# A minibinder on the surface of a NUDIX hydrolase

The site on this NUDIX hydrolase from Actinomycetospora mixes nonpolar side chains with charged groups and exposed backbone. A binder has to bury the nonpolar surface without paying too much for stripping water from the polar groups beside it.

Target sequence: MSRENHLVLAVVTAPPGVLLLHRPGETPPAVLPGGRPEPRESPGATAERGCLEETRVRIRAGRQLGRSVVDGIATTYVAARPVSEPSPDEVAVSLQVAWYRLEQVDLVLPELWAPVREHLEKALRAM

Starting binder, 89 residues: MRKKLKIKPGGNFTRKEKREIFEHIAAIVVEREKLKPDFNPSEAYAIAFAVLDEAVRSGDPLKIIRELEKEYEKEKRAKRRRRGGRRRR

Predicted starting complex, target first:
């Protein structure tokens, strides 16, 4: 895996759902937050920093869910939880982000990598 | 070019059918919300989900979509009349 072509995505779950960034008019219309690793930065640290930068939500990274290749970019998925109490249901965290229930994720991010979607099913059911 | 939606009236829409219905609804709602000076994507998607719920509950999503399109065109015409026929970005 090339360091120069590596993306880390945060799979952030809480009682109101999954944290996604909006992309109005784009396909898919929403995406997972994340970033590219800085030198010597772990995937967990990348997920925490990238999520904070993009969404202003502070998270604690958990285990890596796996790796895939998306559009020639090696992508690592890191499970995470917010460090503070969850935002209100269905209302945006900001203009660009909101919490989505799994059935809504199926509508705005329908081609989510199957192992990640399987993780969401288990994680959200346990909440 | 958006493909035509071919969904039969009824109930028990599949996940794939709900995605297709949502795609059409969201396209209209996003464009309608862009008519506002303070476009809010979070609000647009919340509205689109609410319209989807109505469409599924009604059993006739094409009717709901047509009504949504009609209301969007009416709002677009009303905005033009207030501004002398010019649209706001």
């Amino acid at each position: 895996m090339s360091r120069e072509n590596h993306l880390v995505l945060a799979v952030v779950t809480a009682p109101p759902g999954v944290l996604l960034l909006h992309r109005p008019g784009e396909t898919p219309p929403a995406v997972l937050p994340g970033g590219r690793p800085e030198p010597r930065e772990s995937p967990g640290a990348t997920a925490e920093r990238g999520c904070l930068e993009e969404t202003r939500v502070r998270i604690r990274a958990g285990r890596q869910l796996g790796r895939s290749v998306v559009d020639g970019i090696a992508t690592t998925y890191v499970a995470a939880r917010p460090v503070s109490e969850p935002s209100p249901d269905e209302v945006a965290v900001s203009l660009q982000v909101a919490w989505y229930r799994l059935e809504q994720v199926d509508l705005v991010l329908p081609e989510l990598w199957a192992p990640v979607r399987e993780h969401l099913e288990k994680a959200l059911r346990a909440m | 070019m958006r493909k035509k939606l071919k969904i039969k009236p009824g109930g028990n829409f599949t996940r794939k059918e709900k995605r297709e219905i949502f795609e059409h609804i969201a396209a209209i709602v996003v464009e309608r919300e862009k008519l506002k000076p303070d476009f809010n994507p979070s609000e647009a998607y919340a509205i689109a989900f609410a319209v989807l719920d109505e469409a599924v509950r009604s059993g006739d999503p094409l009717k709901i979509i047509r009504e949504l399109e009609k209301e969007y065109e009416k709002e677009k015409r009303a905005k033009r009349r207030r501004r002398g026929g010019r649209r706001r970005r």

All structures and binding effects described here are computed, and none has been measured. Each candidate is made from, and compared with, the reference, meaning the best design so far.

## The helices facing target Leu107

The first candidate combines F22G and L52A. Binder Phe22, in helix 1, rests against target Leu107 and Val108, while binder Leu52, in helix 2, only grazes Leu107. The pair is predicted to bind more weakly, and no reliable bound structure emerges. Glycine removes the ring and may loosen the helix, but its effect cannot be separated from that of L52A.

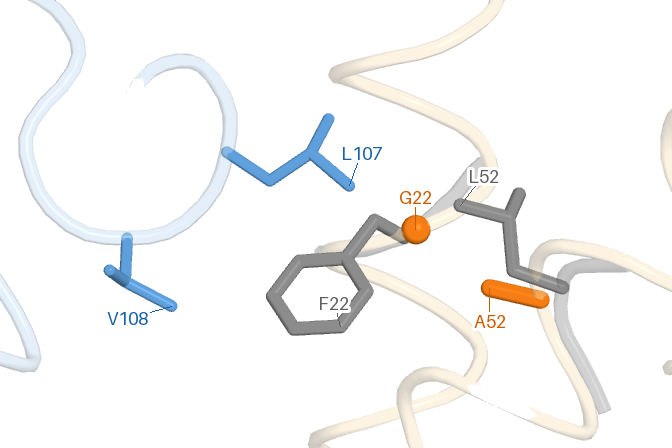
F22G and L52A are overlaid on the reference pose near target Leu107 and Val108, with old side chains gray, new ones orange and target residues blue. These views use one predicted model apiece and draw its polar contacts as dashes; some don't hold up in repeat predictions, and the text doesn't count them.

F49R changes a helix 2 residue whose ring lies against target Tyr100, Gln104, Leu107 and Val108. Predicted binding is far weaker. The binder cannot be placed with confidence, but a likely cause is the cost of burying a charge on a largely nonpolar patch.

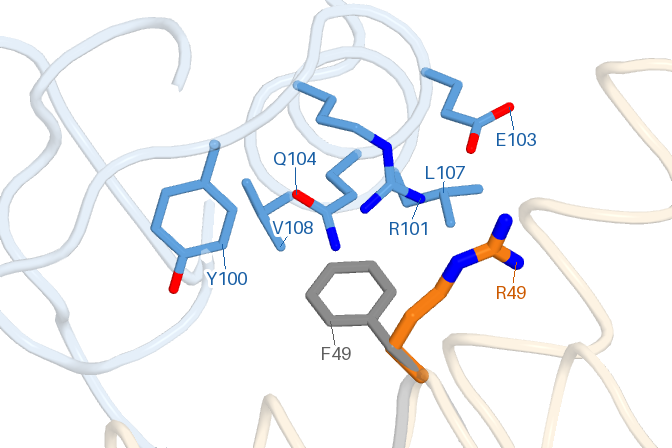
F49R is laid onto the reference pose beside target Tyr100, Gln104, Leu107 and Val108.

Next, P41L accompanies F49T. Binder Pro41, early in helix 2, touches target His22 and Pro24, while Phe49 covers the Leu107 patch. This candidate is predicted to bind much more weakly, and its contacts are uncertain. Threonine is small, polar and poorly suited to helices, making it a plausible cause, although P41L may contribute.

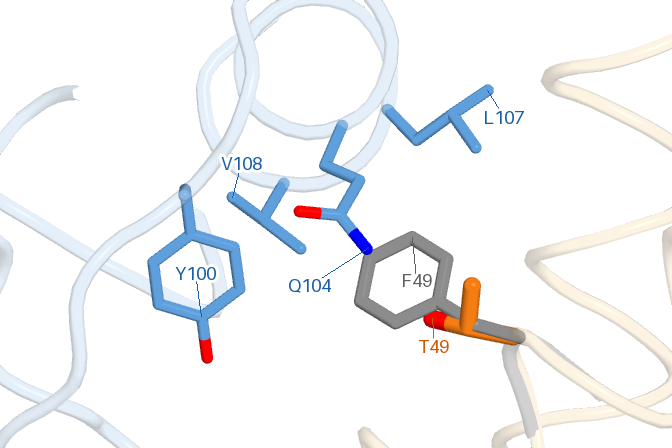
F49T is superimposed on the reference pose with target Tyr100, Gln104, Leu107 and Val108.

K18E and R19I alter helix 1, where binder Lys18 brushes target Leu107 and binder Arg19 leans on target Pro110. Binding is expected to weaken. There is no dependable model of the complex, but both mutations remove positive charge, which may be unhelpful near the target's acidic Asp106 and Glu111.

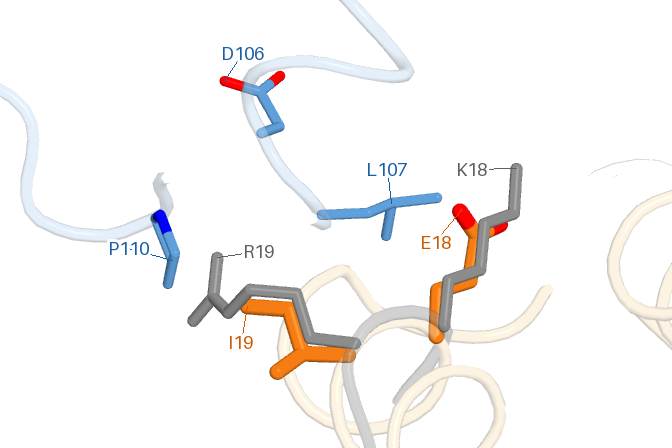
K18E and R19I are placed on the reference pose near target Asp106, Leu107 and Pro110.

## The aromatic side chains and their surroundings

Another candidate joins R15S to Y45L. Binder Arg15, in helix 1, forms a salt bridge with target Asp106 but also sits near the like charge of target Arg117. Binder Tyr45, in helix 2, meets target His22 and Pro29. Together the mutations are predicted to weaken binding greatly, leaving no clear bound arrangement. Loss of the ring, the salt bridge or both could be responsible.

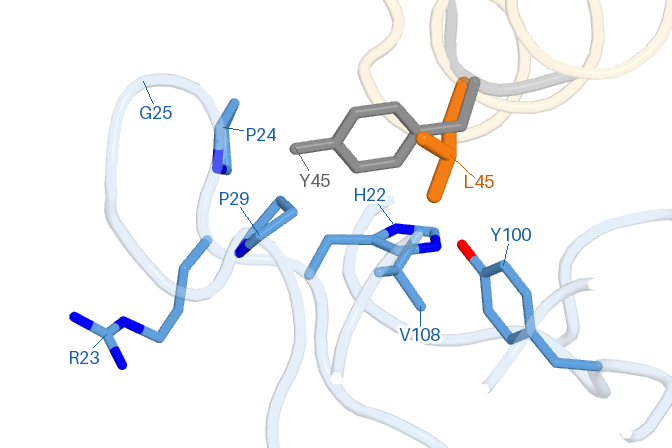
Y45L is overlaid on the reference pose among target residues including His22, Pro29 and Val108.

F49S, on its own, replaces the binder ring that spans target Tyr100, Gln104, Leu107 and Val108. The candidate is predicted to bind far more weakly. Its contacts cannot be assigned, but serine is probably too short and polar to cover this surface.

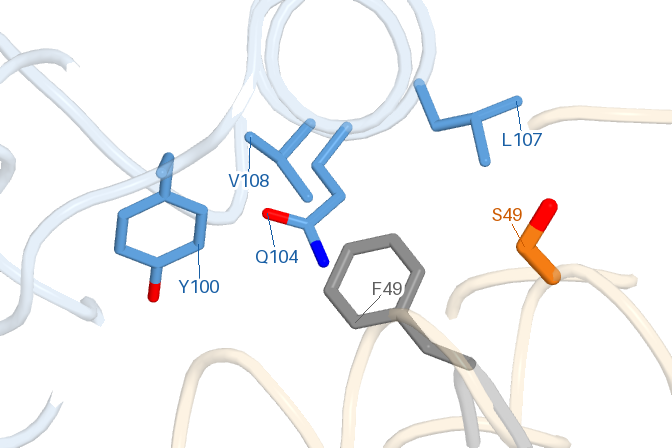
F49S is shown with target Tyr100, Gln104, Leu107 and Val108.

F49L exchanges the same ring, on the same patch, for an aliphatic side chain. Computed binding weakens, though less than with serine or arginine, and the placement is again uncertain. The comparison suggests that hydrophobicity supplies part of what is needed, while the ring's size and flat face supply more.

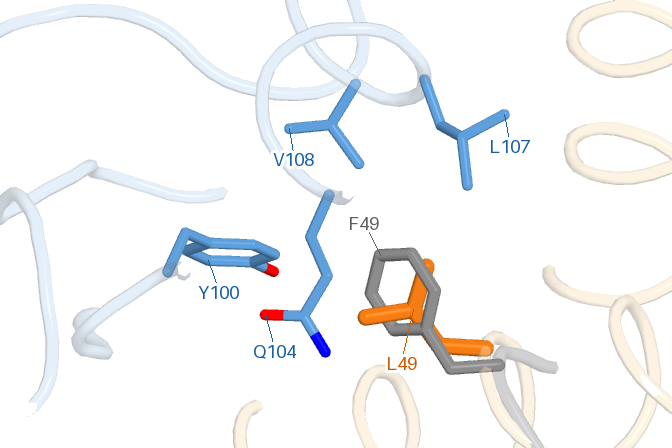
F49L appears beside target Tyr100, Gln104, Leu107 and Val108.

F22H is paired with N40V. Binder Phe22 contacts target Leu107 and Val108, and binder Asn40, in the loop before helix 2, lies against target Leu95. Much weaker binding is predicted, without a trustworthy structure. Histidine's polar ring may suit these aliphatic neighbours poorly, and valine may lose asparagine's ability to cap the start of a helix.

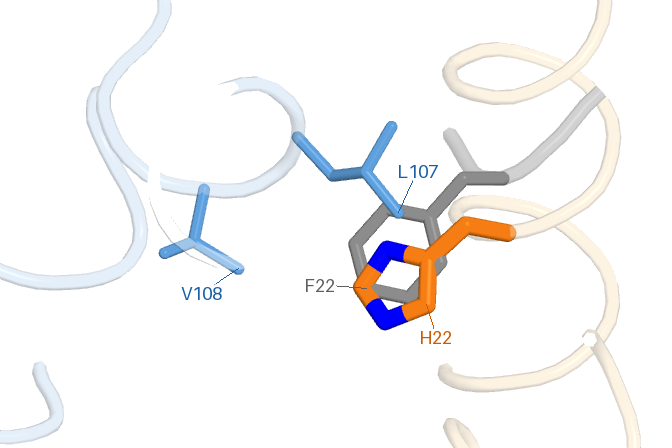
F22H is shown facing target Leu107 and Val108.

R15V with F49H changes both the binder's salt bridge partner for target Asp106 and its ring on the Leu107 patch. This combination is predicted to bind far more weakly, and no definite pose results. Histidine may be too small and polar despite being aromatic, although this candidate does not isolate it.

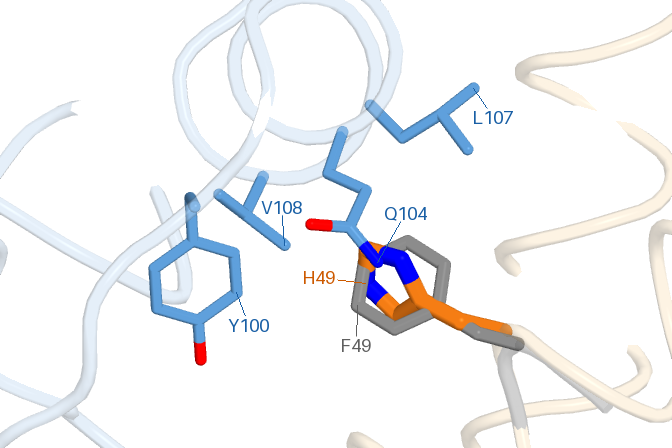
F49H is laid onto the reference pose with target Tyr100, Gln104, Leu107 and Val108.

R15L alone removes the binder charge that pairs with target Asp106 and lies near target Arg117. Predicted binding is essentially unchanged, so the starting design remains the reference. Leu15 still touches Asp106, and binder Ser42 gains a backbone-to-backbone hydrogen bond with target Leu95. The salt bridge seems dispensable, perhaps because repulsion from Arg117 offsets it. This points toward Y45L and F49H in the earlier pairs, though serine and valine at position 15 need not behave like leucine.

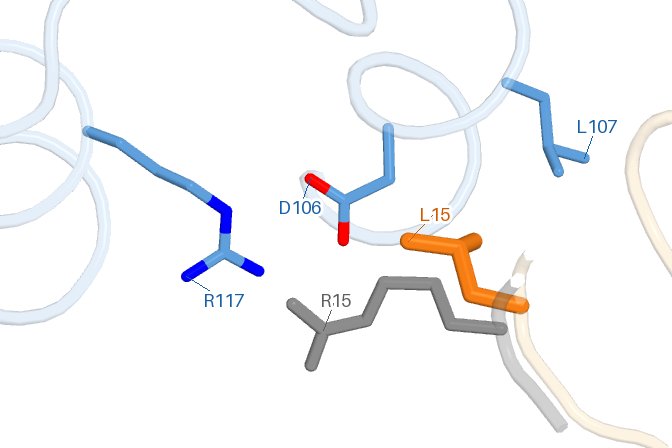
R15L is shown near target Asp106, Leu107 and Arg117.

## Along helix 2

P41I replaces the binder proline that sits against target His22 and Pro24. The candidate is predicted to bind more tightly and becomes the reference. Ile41 keeps those contacts and reaches target Gln96, while binder Tyr45 now also meets target Val108. The larger side chain probably fills space that proline leaves open and may let the helix settle more closely.

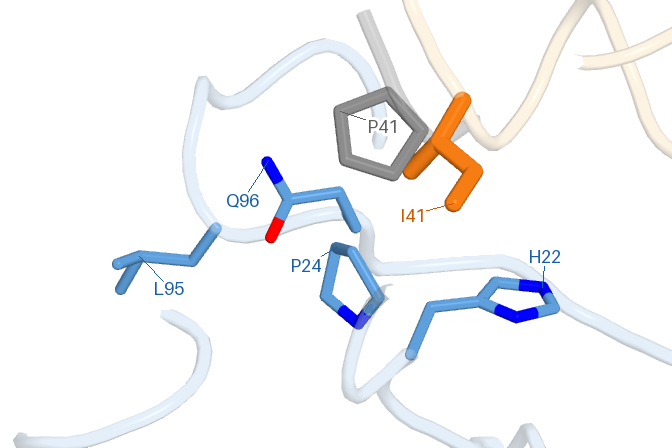
P41I appears with target His22, Pro24, Leu95 and Gln96.

I41T and F49M are then made together. Binder Ile41 contacts target His22, Pro24 and Gln96, and Phe49 still occupies the Leu107 patch. Predicted binding falls sharply, no reliable complex is obtained, and neither mutation is kept. Threonine offers less nonpolar surface and methionine is more flexible than a ring, so packing may suffer in both places.

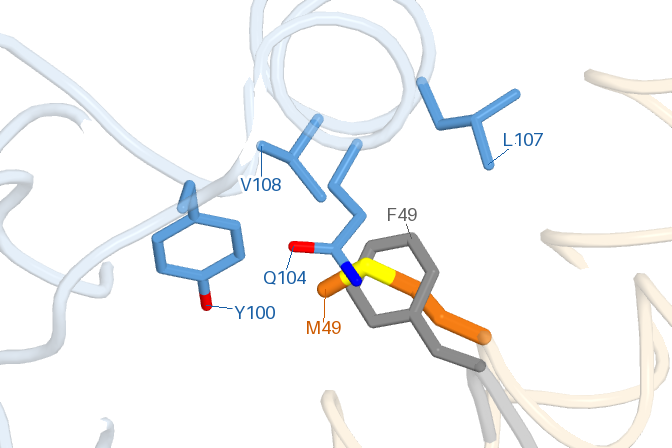
F49M is shown against target Tyr100, Gln104, Leu107 and Val108.

Y45S changes the binder tyrosine that now touches target His22, Pro29 and Val108. This mutant is predicted to bind much more weakly and is set aside. Its pose is unresolved, but serine's hydroxyl evidently cannot stand in for a long aromatic side chain that bridges these residues.

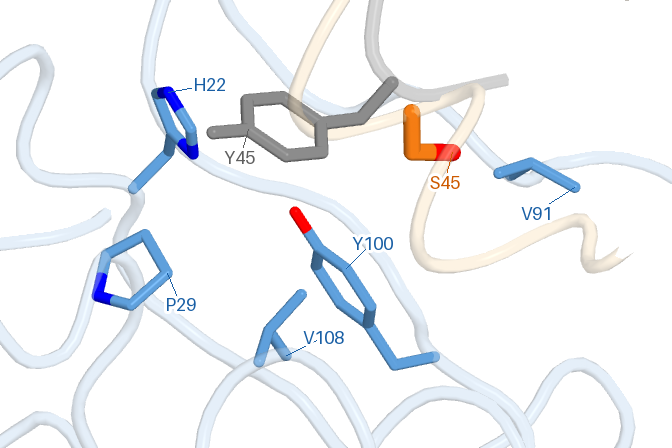
Y45S is shown among target residues including His22, Pro29 and Val108.

L52F and R57E lie farther along the helix. Binder Leu52 makes only glancing contact with target Leu107, and binder Arg57 has no lasting contact with the target. Tighter binding is predicted, and both mutations enter the reference. Phe52 now presses against Leu107, whereas Glu57 has no consistent partner. The added packing is the more visible explanation, but the charge reversal could also contribute.

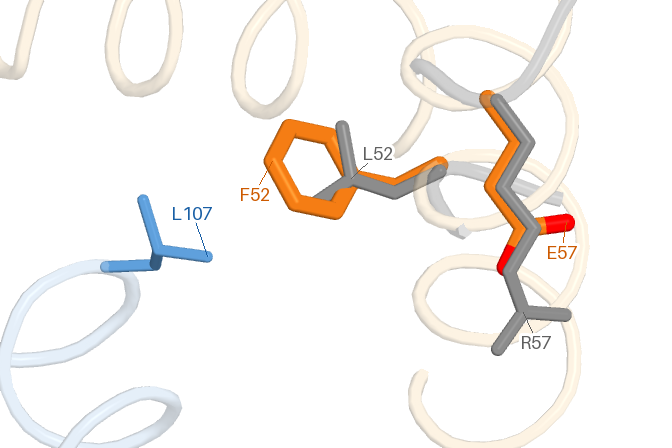
L52F and R57E are shown with target Leu107.

F49V puts a branched side chain in place of the binder ring contacting target Tyr100, Gln104, Leu107 and Val108. The candidate is predicted to bind far more weakly, so Phe49 stays. No convincing pose is found. Valine is shorter than leucine and less favorable in helices, which may explain its larger penalty, although the two are made from different references.

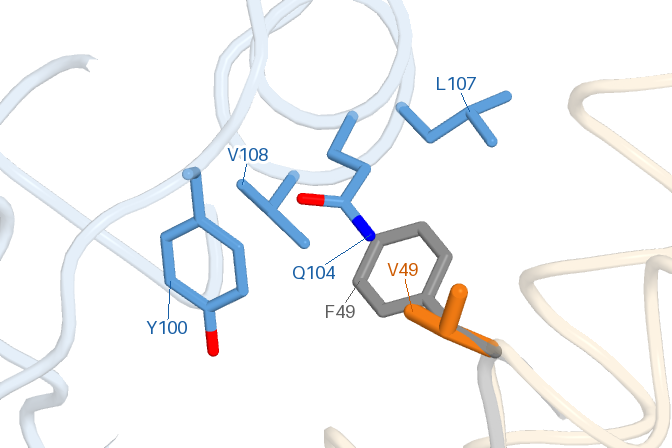
F49V is overlaid on the reference pose beside target Tyr100, Gln104, Leu107 and Val108.

S42V changes a residue near the start of helix 2. In the current reference, binder Ser42 hydrogen bonds to the backbone of target Ser94, Leu95 and Val97, and its own backbone bonds to that of Leu95. The mutant is predicted to bind more tightly and becomes the reference. Val42 retains the backbone-to-backbone bond and nestles against target Ala92, Leu95, Gln96, Val97 and Ala98. A hydroxyl's hydrogen bonds largely replace ones it would make with water, so close nonpolar packing plausibly offers the greater net gain here.

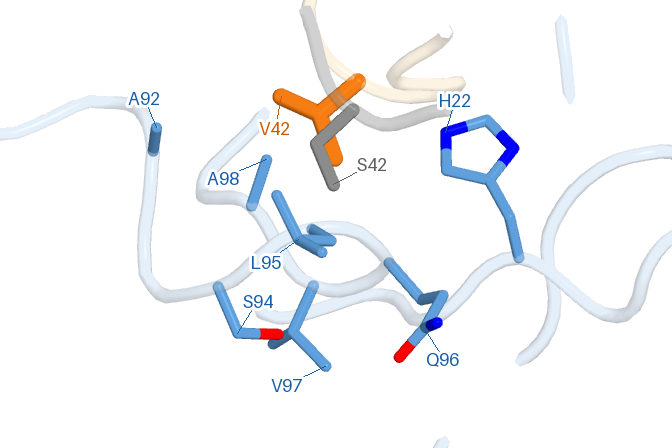
S42V is shown with target residues including Ala92, Leu95, Gln96, Val97 and Ala98.

## The whole interface

The best design overall carries P41I, S42V, L52F and R57E, and is predicted to bind far more tightly than the start, with a confidently modelled interface.

Final sequence: MRKKLKIKPGGNFTRKEKREIFEHIAAIVVEREKLKPDFNIVEAYAIAFAVFDEAVESGDPLKIIRELEKEYEKEKRAKRRRRGGRRRR

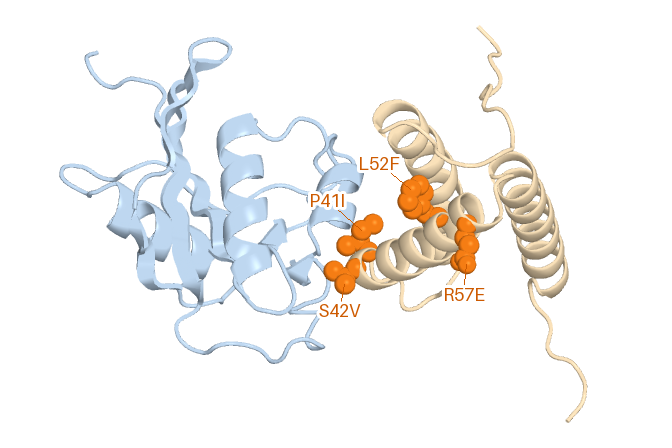
The final complex shows the target in pale blue and the binder in pale orange, with side chains that differ from the start as orange spheres.

The predictions favor aromatic coverage of target Leu107 and Val108. Binder Phe49 has the firmest support, since every candidate that replaces it fares worse, with leucine the least costly. Binder Tyr45 links this patch to target His22 and Pro29. Phenylalanines at binder positions 22 and 52 complete the cluster, although their evidence comes only from paired mutations.

At the start of helix 2, the predictions favor branched nonpolar side chains: Ile41 against target His22 and Gln96, and Val42 against target Ala92 and Leu95 through Ala98, with its backbone hydrogen bond intact. Binder Asn40 and Arg19 are reasonable to retain, the latter forming a salt bridge with target Glu111 in the final model, but neither is tested alone. Binder position 15 tolerates leucine. The main things to avoid are shrinking the side chains at binder positions 45 and 49 and placing charged or small polar groups on the target's Leu107 patch.